Substitutions in a minibinder against YybR

The starting design is a helical minibinder of 77 residues, set against a helical surface and the neighbouring strands of YybR, a putative HTH-type transcriptional regulator from Actinomycetes.

Target sequence: MTEGAQLTQAGNRASYEVFHTDCPARDVVDHVTSRWGVWVLIALRSDDLRFYELRESIKGISEKMLAQTLRALVQDGLVWRQVEPTTPPQVTYGLTEFGQDVGEPLTDLFDRITKRLPPRPTR

Starting design: MKSAYEQLYEFAEKNFPKELEEIKNESPEEREELGEIFGDDLEKLLEEGNVEAAIGFFYEIPPKFILAALLAIKENQ

Computed backbone of the complex, before any changes:
């Protein structure tokens, strides 16, 4: 299969019905492509992170928006949450195998956008 | 013998008094919205008597989410 060979399949010819709002995959797509969902998935591609580490990585996100985004992605099966009974207790988020599969093209999307933008000033 | 709920509430009063007051002063609508984010998780831990794990949430996520959830459980009892 060549690059772009699946462009004729991009719409999935409505047999999967992704274009209908009641499609089972639609909620997951909406969460993945949400303003903050894409950044959470990209940040977790690099490492498993705690809540505050995610918030620090994703500038501009409010605590409420981050918490809501994480909850949706956990419910979708894209992100896992683990509580480790340490002192102090630790709660960590990471990508599931499904989340890694979804995160890969998102990282590529970000790279394609960045490649066409000028470098930020260092000072 | 104190319930898991009572133990967690006392922990919150002792360790997060400013944050608890702030959540109590939020509009009812905002408080409900904040509390629903982790509400099912907290309720499950309290039903299991797992106060230690519930305390862990205060240190791994912003306290306002757990405090709002805790207050919502009280209002429904």
């Amino acid at each position: 299969m060549t690059e772009g060979a699946q462009l004729t399949q991009a719409g999935n010819r409505a047999s999967y019905e992704v274009f209908h709002t009641d499609c089972p995959a639609r909620d997951v797509v909406d969460h993945v492509t949400s303003r903050w969902g894409v950044w959470v998935l990209i940040a977790l591609r690099s490492d498993d992170l705690r809540f505050y580490e995610l918030r620090e990585s994703i500038k501009g996100i409010s605590e409420k928006m981050l918490a809501q985004t994480l909850r949706a992605l956990v419910q979708d099966g894209l992100v896992w949450r683990q509580v480790e009974p340490t002192t102090p207790p630790q709660v960590t988020y990471g990508l599931t195998e499904f989340g890694q599969d979804v995160g890969e093209p998102l990282t590529d999307l970000f790279d394609r956008i960045t490649k066409r933008l000028p470098p930020r000033p260092t000072r | 013998m104190k319930s898991a709920y009572e133990q967690l509430y006392e922990f919150a009063e002792k360790n997060f008094p400013k944050e608890l007051e702030e959540i109590k002063n939020e509009s009812p609508e905002e408080r409900e919205e904040l509390g629903e984010i982790f509400g099912d998780d907290l309720e499950k831990l309290l039903e299991e008597g797992n106060v230690e794990a519930a305390i862990g949430f205060f240190y791994e996520i912003p306290p306002k989410f757990i405090l709002a959830a805790l207050l919502a459980i009280k209002e429904n009892q």

All structures and binding effects here, however plausible, are computed rather than measured.

Binder E30 and E33 form salt bridges with target K64, and binder L34 rests against the same lysine. Binder I37 lies on target A67, Q68 and R71, while D41 pairs with target R81 and E60 hydrogen-bonds to the backbone of target V91. Binder I61, P62 and F65 together cover target F51, Y52, E63, K64 and A67. The binder has its own K64, which pairs with target E63.

The first candidate carries I37→D/A53→V/E60→V. Once these are in the sequence, predicted affinity is much higher. D37 gives up the isoleucine's contacts with target A67 and Q68, but gains a salt bridge with target R71 and a backbone hydrogen bond to R81. V53 reaches target P85, T86 and P89, where alanine had no steady contact. V60 loses the hydrogen bond to target V91 and only grazes the largely nonpolar surface around it. Binder E33 also pairs with target R71. Better charge matching and added loop contact may both contribute. All three substitutions enter the working design.

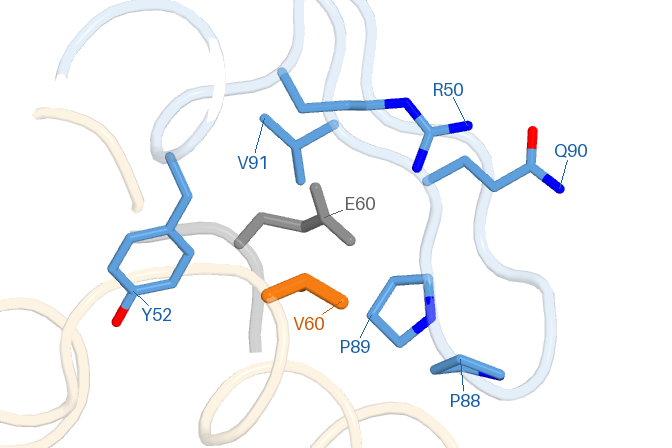
Binder E60→V, with the old side chain gray, the new one orange, and target residues including Y52, P88, P89 and V91 blue. Each close-up shows one of several predicted models, with close polar atoms joined by dashes; the text counts only contacts that most of the models share.

Following L34→G, the binder is expected to hold the target much less tightly than the working design does. The leucine lay against target K64, whereas glycine makes no lasting contact, and the salt bridge from binder K64 to target E63 also disappears. Glycine may loosen helix 3, where it sits. L34 stays.

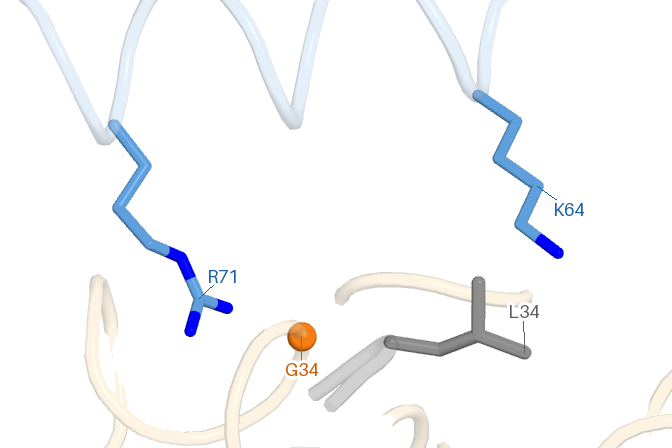
Binder L34→G beside target K64 and R71.

The binder with L34→E/E36→Q/E52→H is predicted to underperform the working design. Position 34 leaves target K64 and only brushes R71. Q36 still touches target R71 but cannot keep the glutamate's salt bridge, and H52 meets target T87 as E52 did. Binder F38 gains target V83, but E33 loses its bridge to target R71 and V53 loses target P89. Weaker charge pairing around the arginine is a plausible cause, and the set is dropped.

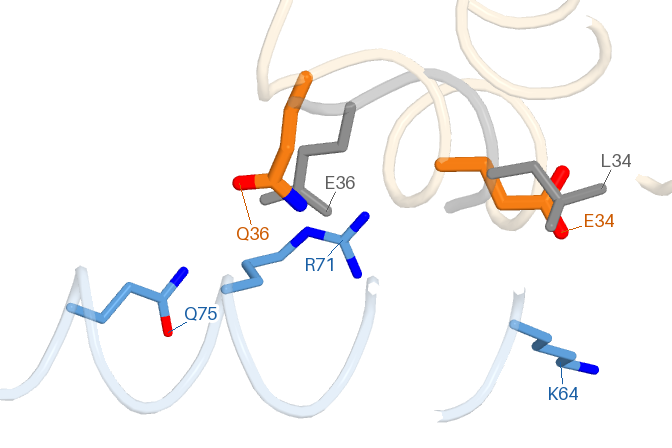
Binder E36→Q and L34→E with target K64, R71 and Q75.

Once P62→N is in the sequence, computed affinity is far lower. The proline, in the loop before helix 6, sat against target F51, Y52 and E63; with asparagine, the binder cannot be placed reliably. Proline probably supplies both a rigid turn and a nonpolar ring suited to the aromatic residues, and it is retained.

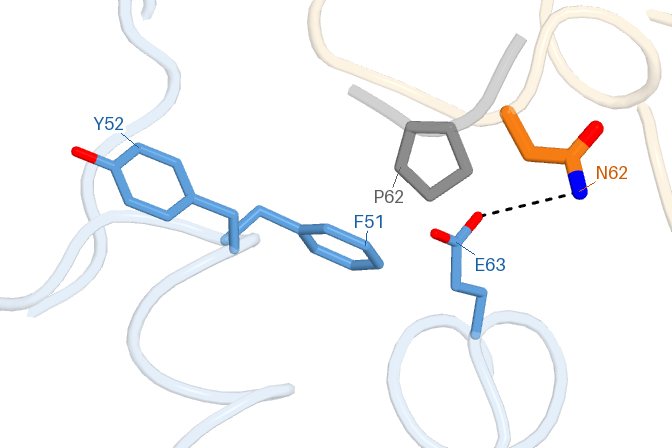
Binder P62→N near target F51, Y52 and E63.

Following F38→Y/V60→E/K64→E, modelled binding is much weaker, and no dependable arrangement of the complex emerges. Binder F38 had touched target V91, V60 had skimmed the nearby nonpolar surface, and binder K64 had paired with target E63. The new glutamates could be poorly suited to those nonpolar and acidic neighbours, though their effects cannot be separated from the tyrosine's. None is kept.

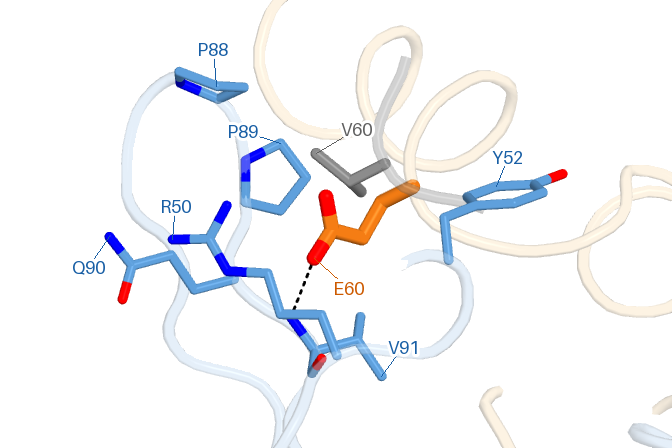
Binder V60→E among target R50, Y52, P88, P89, Q90 and V91.

The binder with E33→D is predicted to outbind the working design. In helix 3, either acid makes a hydrogen bond to target Q68, plus a backbone hydrogen bond and a salt bridge to target R71. The contacts therefore do not explain the gain, although a shorter side chain may give up less freedom on binding. D33 joins the working design.

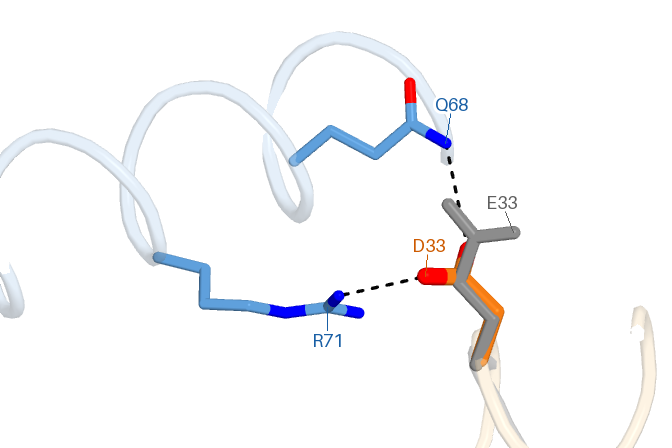
Binder E33→D with target Q68 and R71.

With the binder's K64→E in the sequence on its own, expected affinity falls sharply. The salt bridge from helix 6 to target E63 gives way to neighbouring negative charges. Binder F38 gains target V83, but D33 loses its hydrogen bond to target Q68, and E36 and D37 no longer lie snugly against target R71. Local repulsion seems to disturb the wider interface, and the lysine stays.

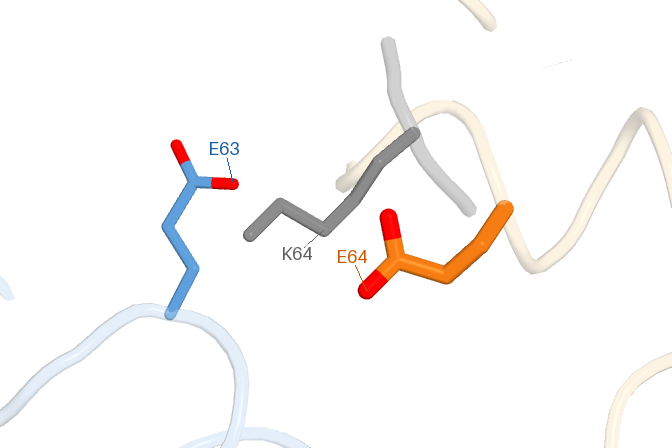
Binder K64→E opposite target E63.

Following D33→E/D37→I/V60→E, which restores three starting residues, the binder is predicted to bind far less tightly. E33 pairs with target K64 instead of R71, I37 returns to target A67 and Q68, and binder E36 also loses its salt bridge with target R71. E60 gains a bridge to target R50, while binder F38 leaves target V91. The new contacts apparently do not make up for dispersing the acidic cluster around the target's R71. The working design is unchanged.

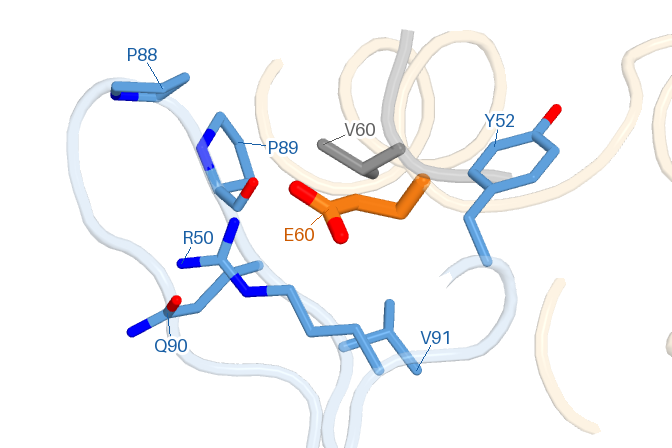
Binder V60→E shown with target residues including R50, Q90 and V91.

The candidate with D33→L/F38→L/F65→N falls far short of the working design in predicted binding. Its position on the target is uncertain, so only the old contacts can be read. Leucine cannot reproduce the salt bridge from D33 to target R71. The other substitutions remove aromatic rings, F38 from target R81 and V91, and F65 from target F51, E63 and A67. Any of these losses could matter, and the set is discarded.

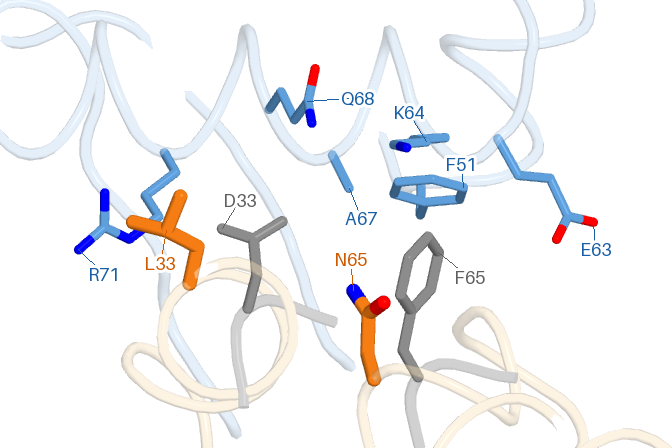
Binder D33→L and F65→N with target F51, E63, K64, A67, Q68 and R71.

Once D41→Y/E52→S/F65→I is in place, modelled affinity is much lower, with no trustworthy bound structure. D41 had paired with target R81 and touched V83, E52 had met target T87, and F65 had covered target F51, E63 and A67. Isoleucine is hydrophobic but may lack the ring's reach, although this candidate does not isolate it. Nothing carries forward.

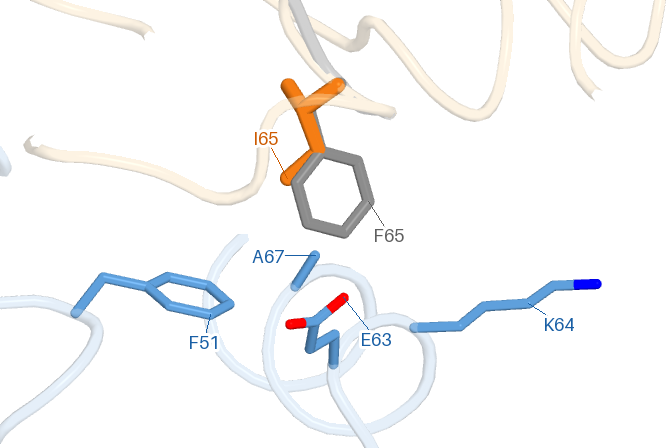
Binder F65→I, with the variant laid onto the earlier design's pose, beside target F51, E63, K64 and A67.

Following E30→G/D37→L/K64→Y, binding is expected to weaken greatly. Each substitution removes a charge that formed a salt bridge, to target K64, R71 and E63 respectively, and the binder no longer has a well-defined placement. Lost charge pairing is a likely reason, perhaps compounded by glycine in helix 3. The charged residues stay.

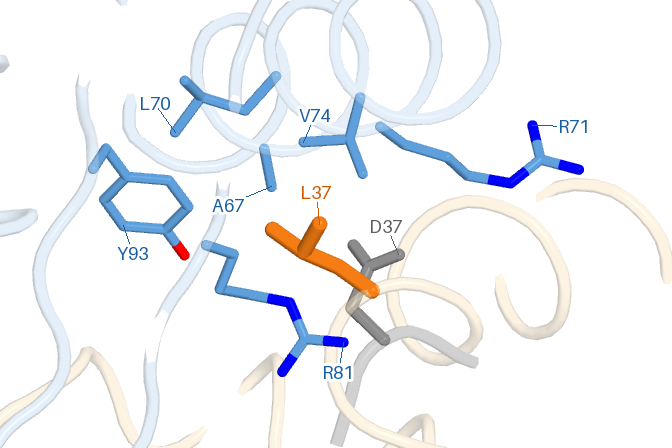
Binder D37→L among target residues including A67, R71, R81 and Y93.

The binder with E30→R is computed to underperform the working design by a wide margin. The glutamate paired with target K64, whereas the arginine ends up near the like charge of target R71. The bridge from binder K64 to target E63 is lost as well. This basic stretch of the target appears to favor an acid opposite it, and E30 remains.

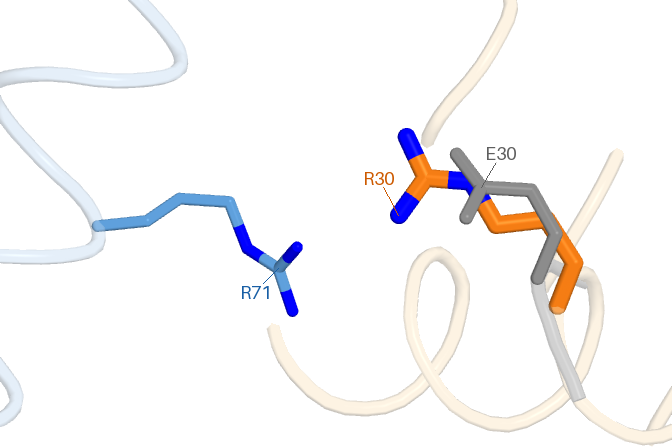
Binder E30→R near target R71, with the old binder laid onto the new pose.

Once L34→R/F57→Y/I61→S is introduced, predicted affinity drops steeply, and the bound arrangement is unresolved. L34 has no steady target contact in the working design by now, but F57 lies on target V83, P89 and V91, and I61 on target F51 and V91. Adding hydroxyls at this nonpolar patch could be costly, as could a positive charge among the acids of helix 3. The candidate is set aside.

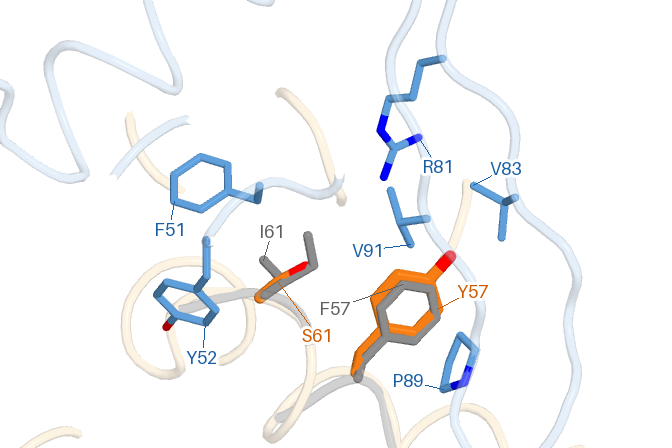
Binder F57→Y and I61→S with target residues including F51, V83, P89 and V91.

Following F38→W/D41→I/L45→F, the binder is expected to bind more tightly. W38 keeps the contacts with target R81 and V91 using a larger ring. In helix 4, I41 gives up the salt bridge to target R81 but stays against V83, and F45 settles onto target P85, which leucine only grazed. Binder K64 also fits more closely against target E63. Broader nonpolar coverage probably explains the gain, though no one substitution can take the credit. All three enter the working design.

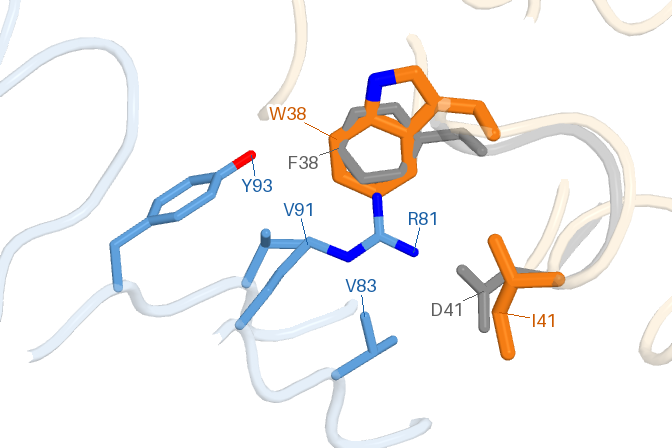
Binder F38→W and D41→I with target R81, V83, V91 and Y93.

The binder with F57→Y alone is predicted to trail the working design by a large margin. From helix 5, tyrosine still touches target V83, P89 and V91, but its neighbours lose contacts: V53 with target P89, V60 with target P88, and I61 with target F51. The added hydroxyl may be hard to accommodate in a close nonpolar fit. F57 is kept.

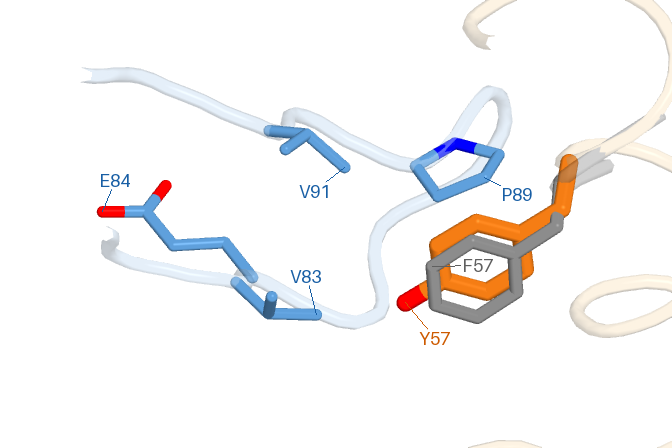
Binder F57→Y beside target V83, E84, P89 and V91.

Once F65→A is in the sequence, computed affinity is much lower. The ring lay against target E63, K64 and A67, and alanine holds none of them. Binder E36 and D37 gain bridges to target R81 and W38 reaches target V83, but E30 loses its bridge to target K64, D33 its hydrogen bond to target Q68, and D37 its close fit against target R71. This suggests that the ring keeps the binder seated on the target's helix. F65 stays.

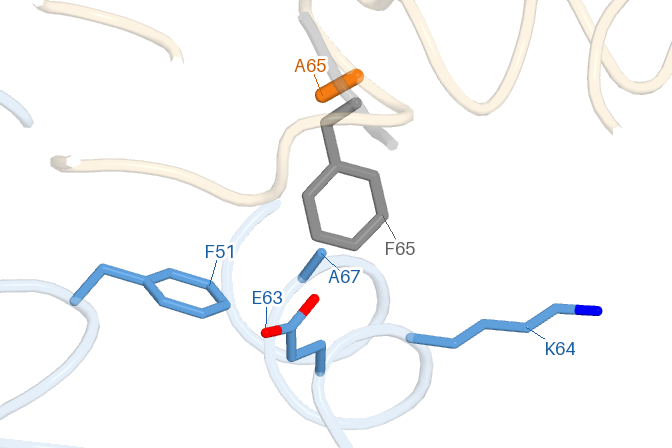
Binder F65→A with target F51, E63, K64 and A67.

Following E36→Y/G56→V/P63→M, the binder is predicted to bind far more weakly, and it cannot be positioned with confidence. Tyrosine removes the charge that paired E36 with target R71. G56 had only skimmed target P88 and P89, and P63 target Y52, so larger side chains might crowd those spots or alter the backbone. The causes remain entangled, and none of these is adopted.

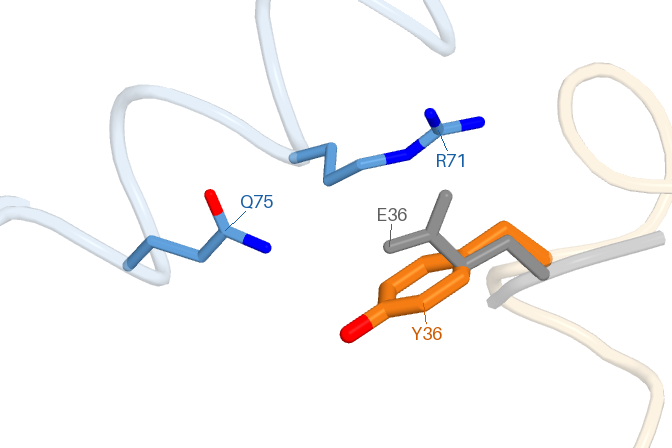
Binder E36→Y near target R71 and Q75.

The binder with E30→K/E36→F/D37→M greatly underperforms the working design in modelled binding and yields no reliable complex. Lysine reverses the charge that faced target K64, while phenylalanine and methionine replace acids that paired with target R71. Poor charge matching is again the likely explanation, and the set is dropped.

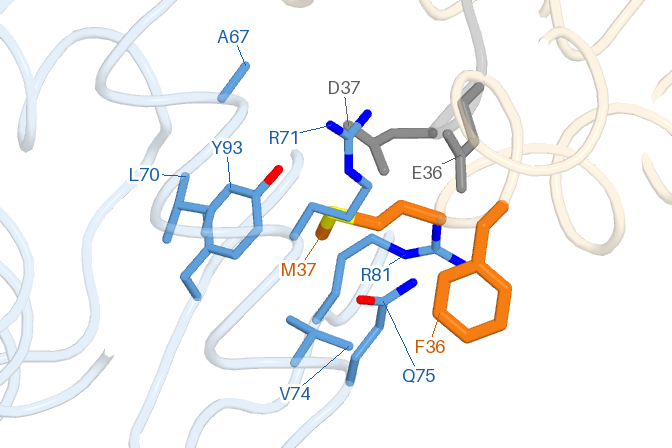
Binder D37→M and E36→F with target residues including R71, Q75, R81 and Y93.

The best design overall carries E33→D/I37→D/F38→W/D41→I/L45→F/A53→V/E60→V. It is predicted to bind far better than the starting design, and its interface is modelled with confidence.

Final design: MKSAYEQLYEFAEKNFPKELEEIKNESPEEREDLGEDWGDILEKFLEEGNVEVAIGFFYVIPPKFILAALLAIKENQ

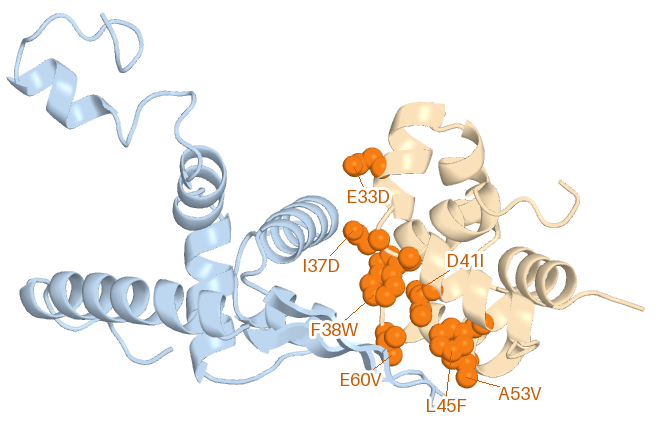
The whole final complex, with the target pale blue, the binder pale orange, and side chains that differ from the start as orange spheres.

Against the basic face of the target's helix, the predictions favor acidic side chains: binder E30 for target K64, and D33, E36 and D37 around target R71, with aspartate preferred to glutamate at 33. Target E63 calls for the opposite charge, supplied by binder K64. Nearby, the predictions favor proline at binder position 62, against target F51 and Y52, and phenylalanine at 65, against target E63, K64 and A67.

Over the target's strands and loop, around V83, P85, P88, P89 and V91, they favor nonpolar cover from binder W38, I41, F45, V53, F57, V60 and I61, though of these only position 57 is tested alone. Not every salt bridge needs preserving, since the one from binder position 41 is given up in a set that improves predicted binding. The binder changes to avoid are charge reversal at 30 or 64, removal of the acids around target R71, glycine at 34, a hydroxyl on the ring at 57, and loss of the ring at 62 or 65.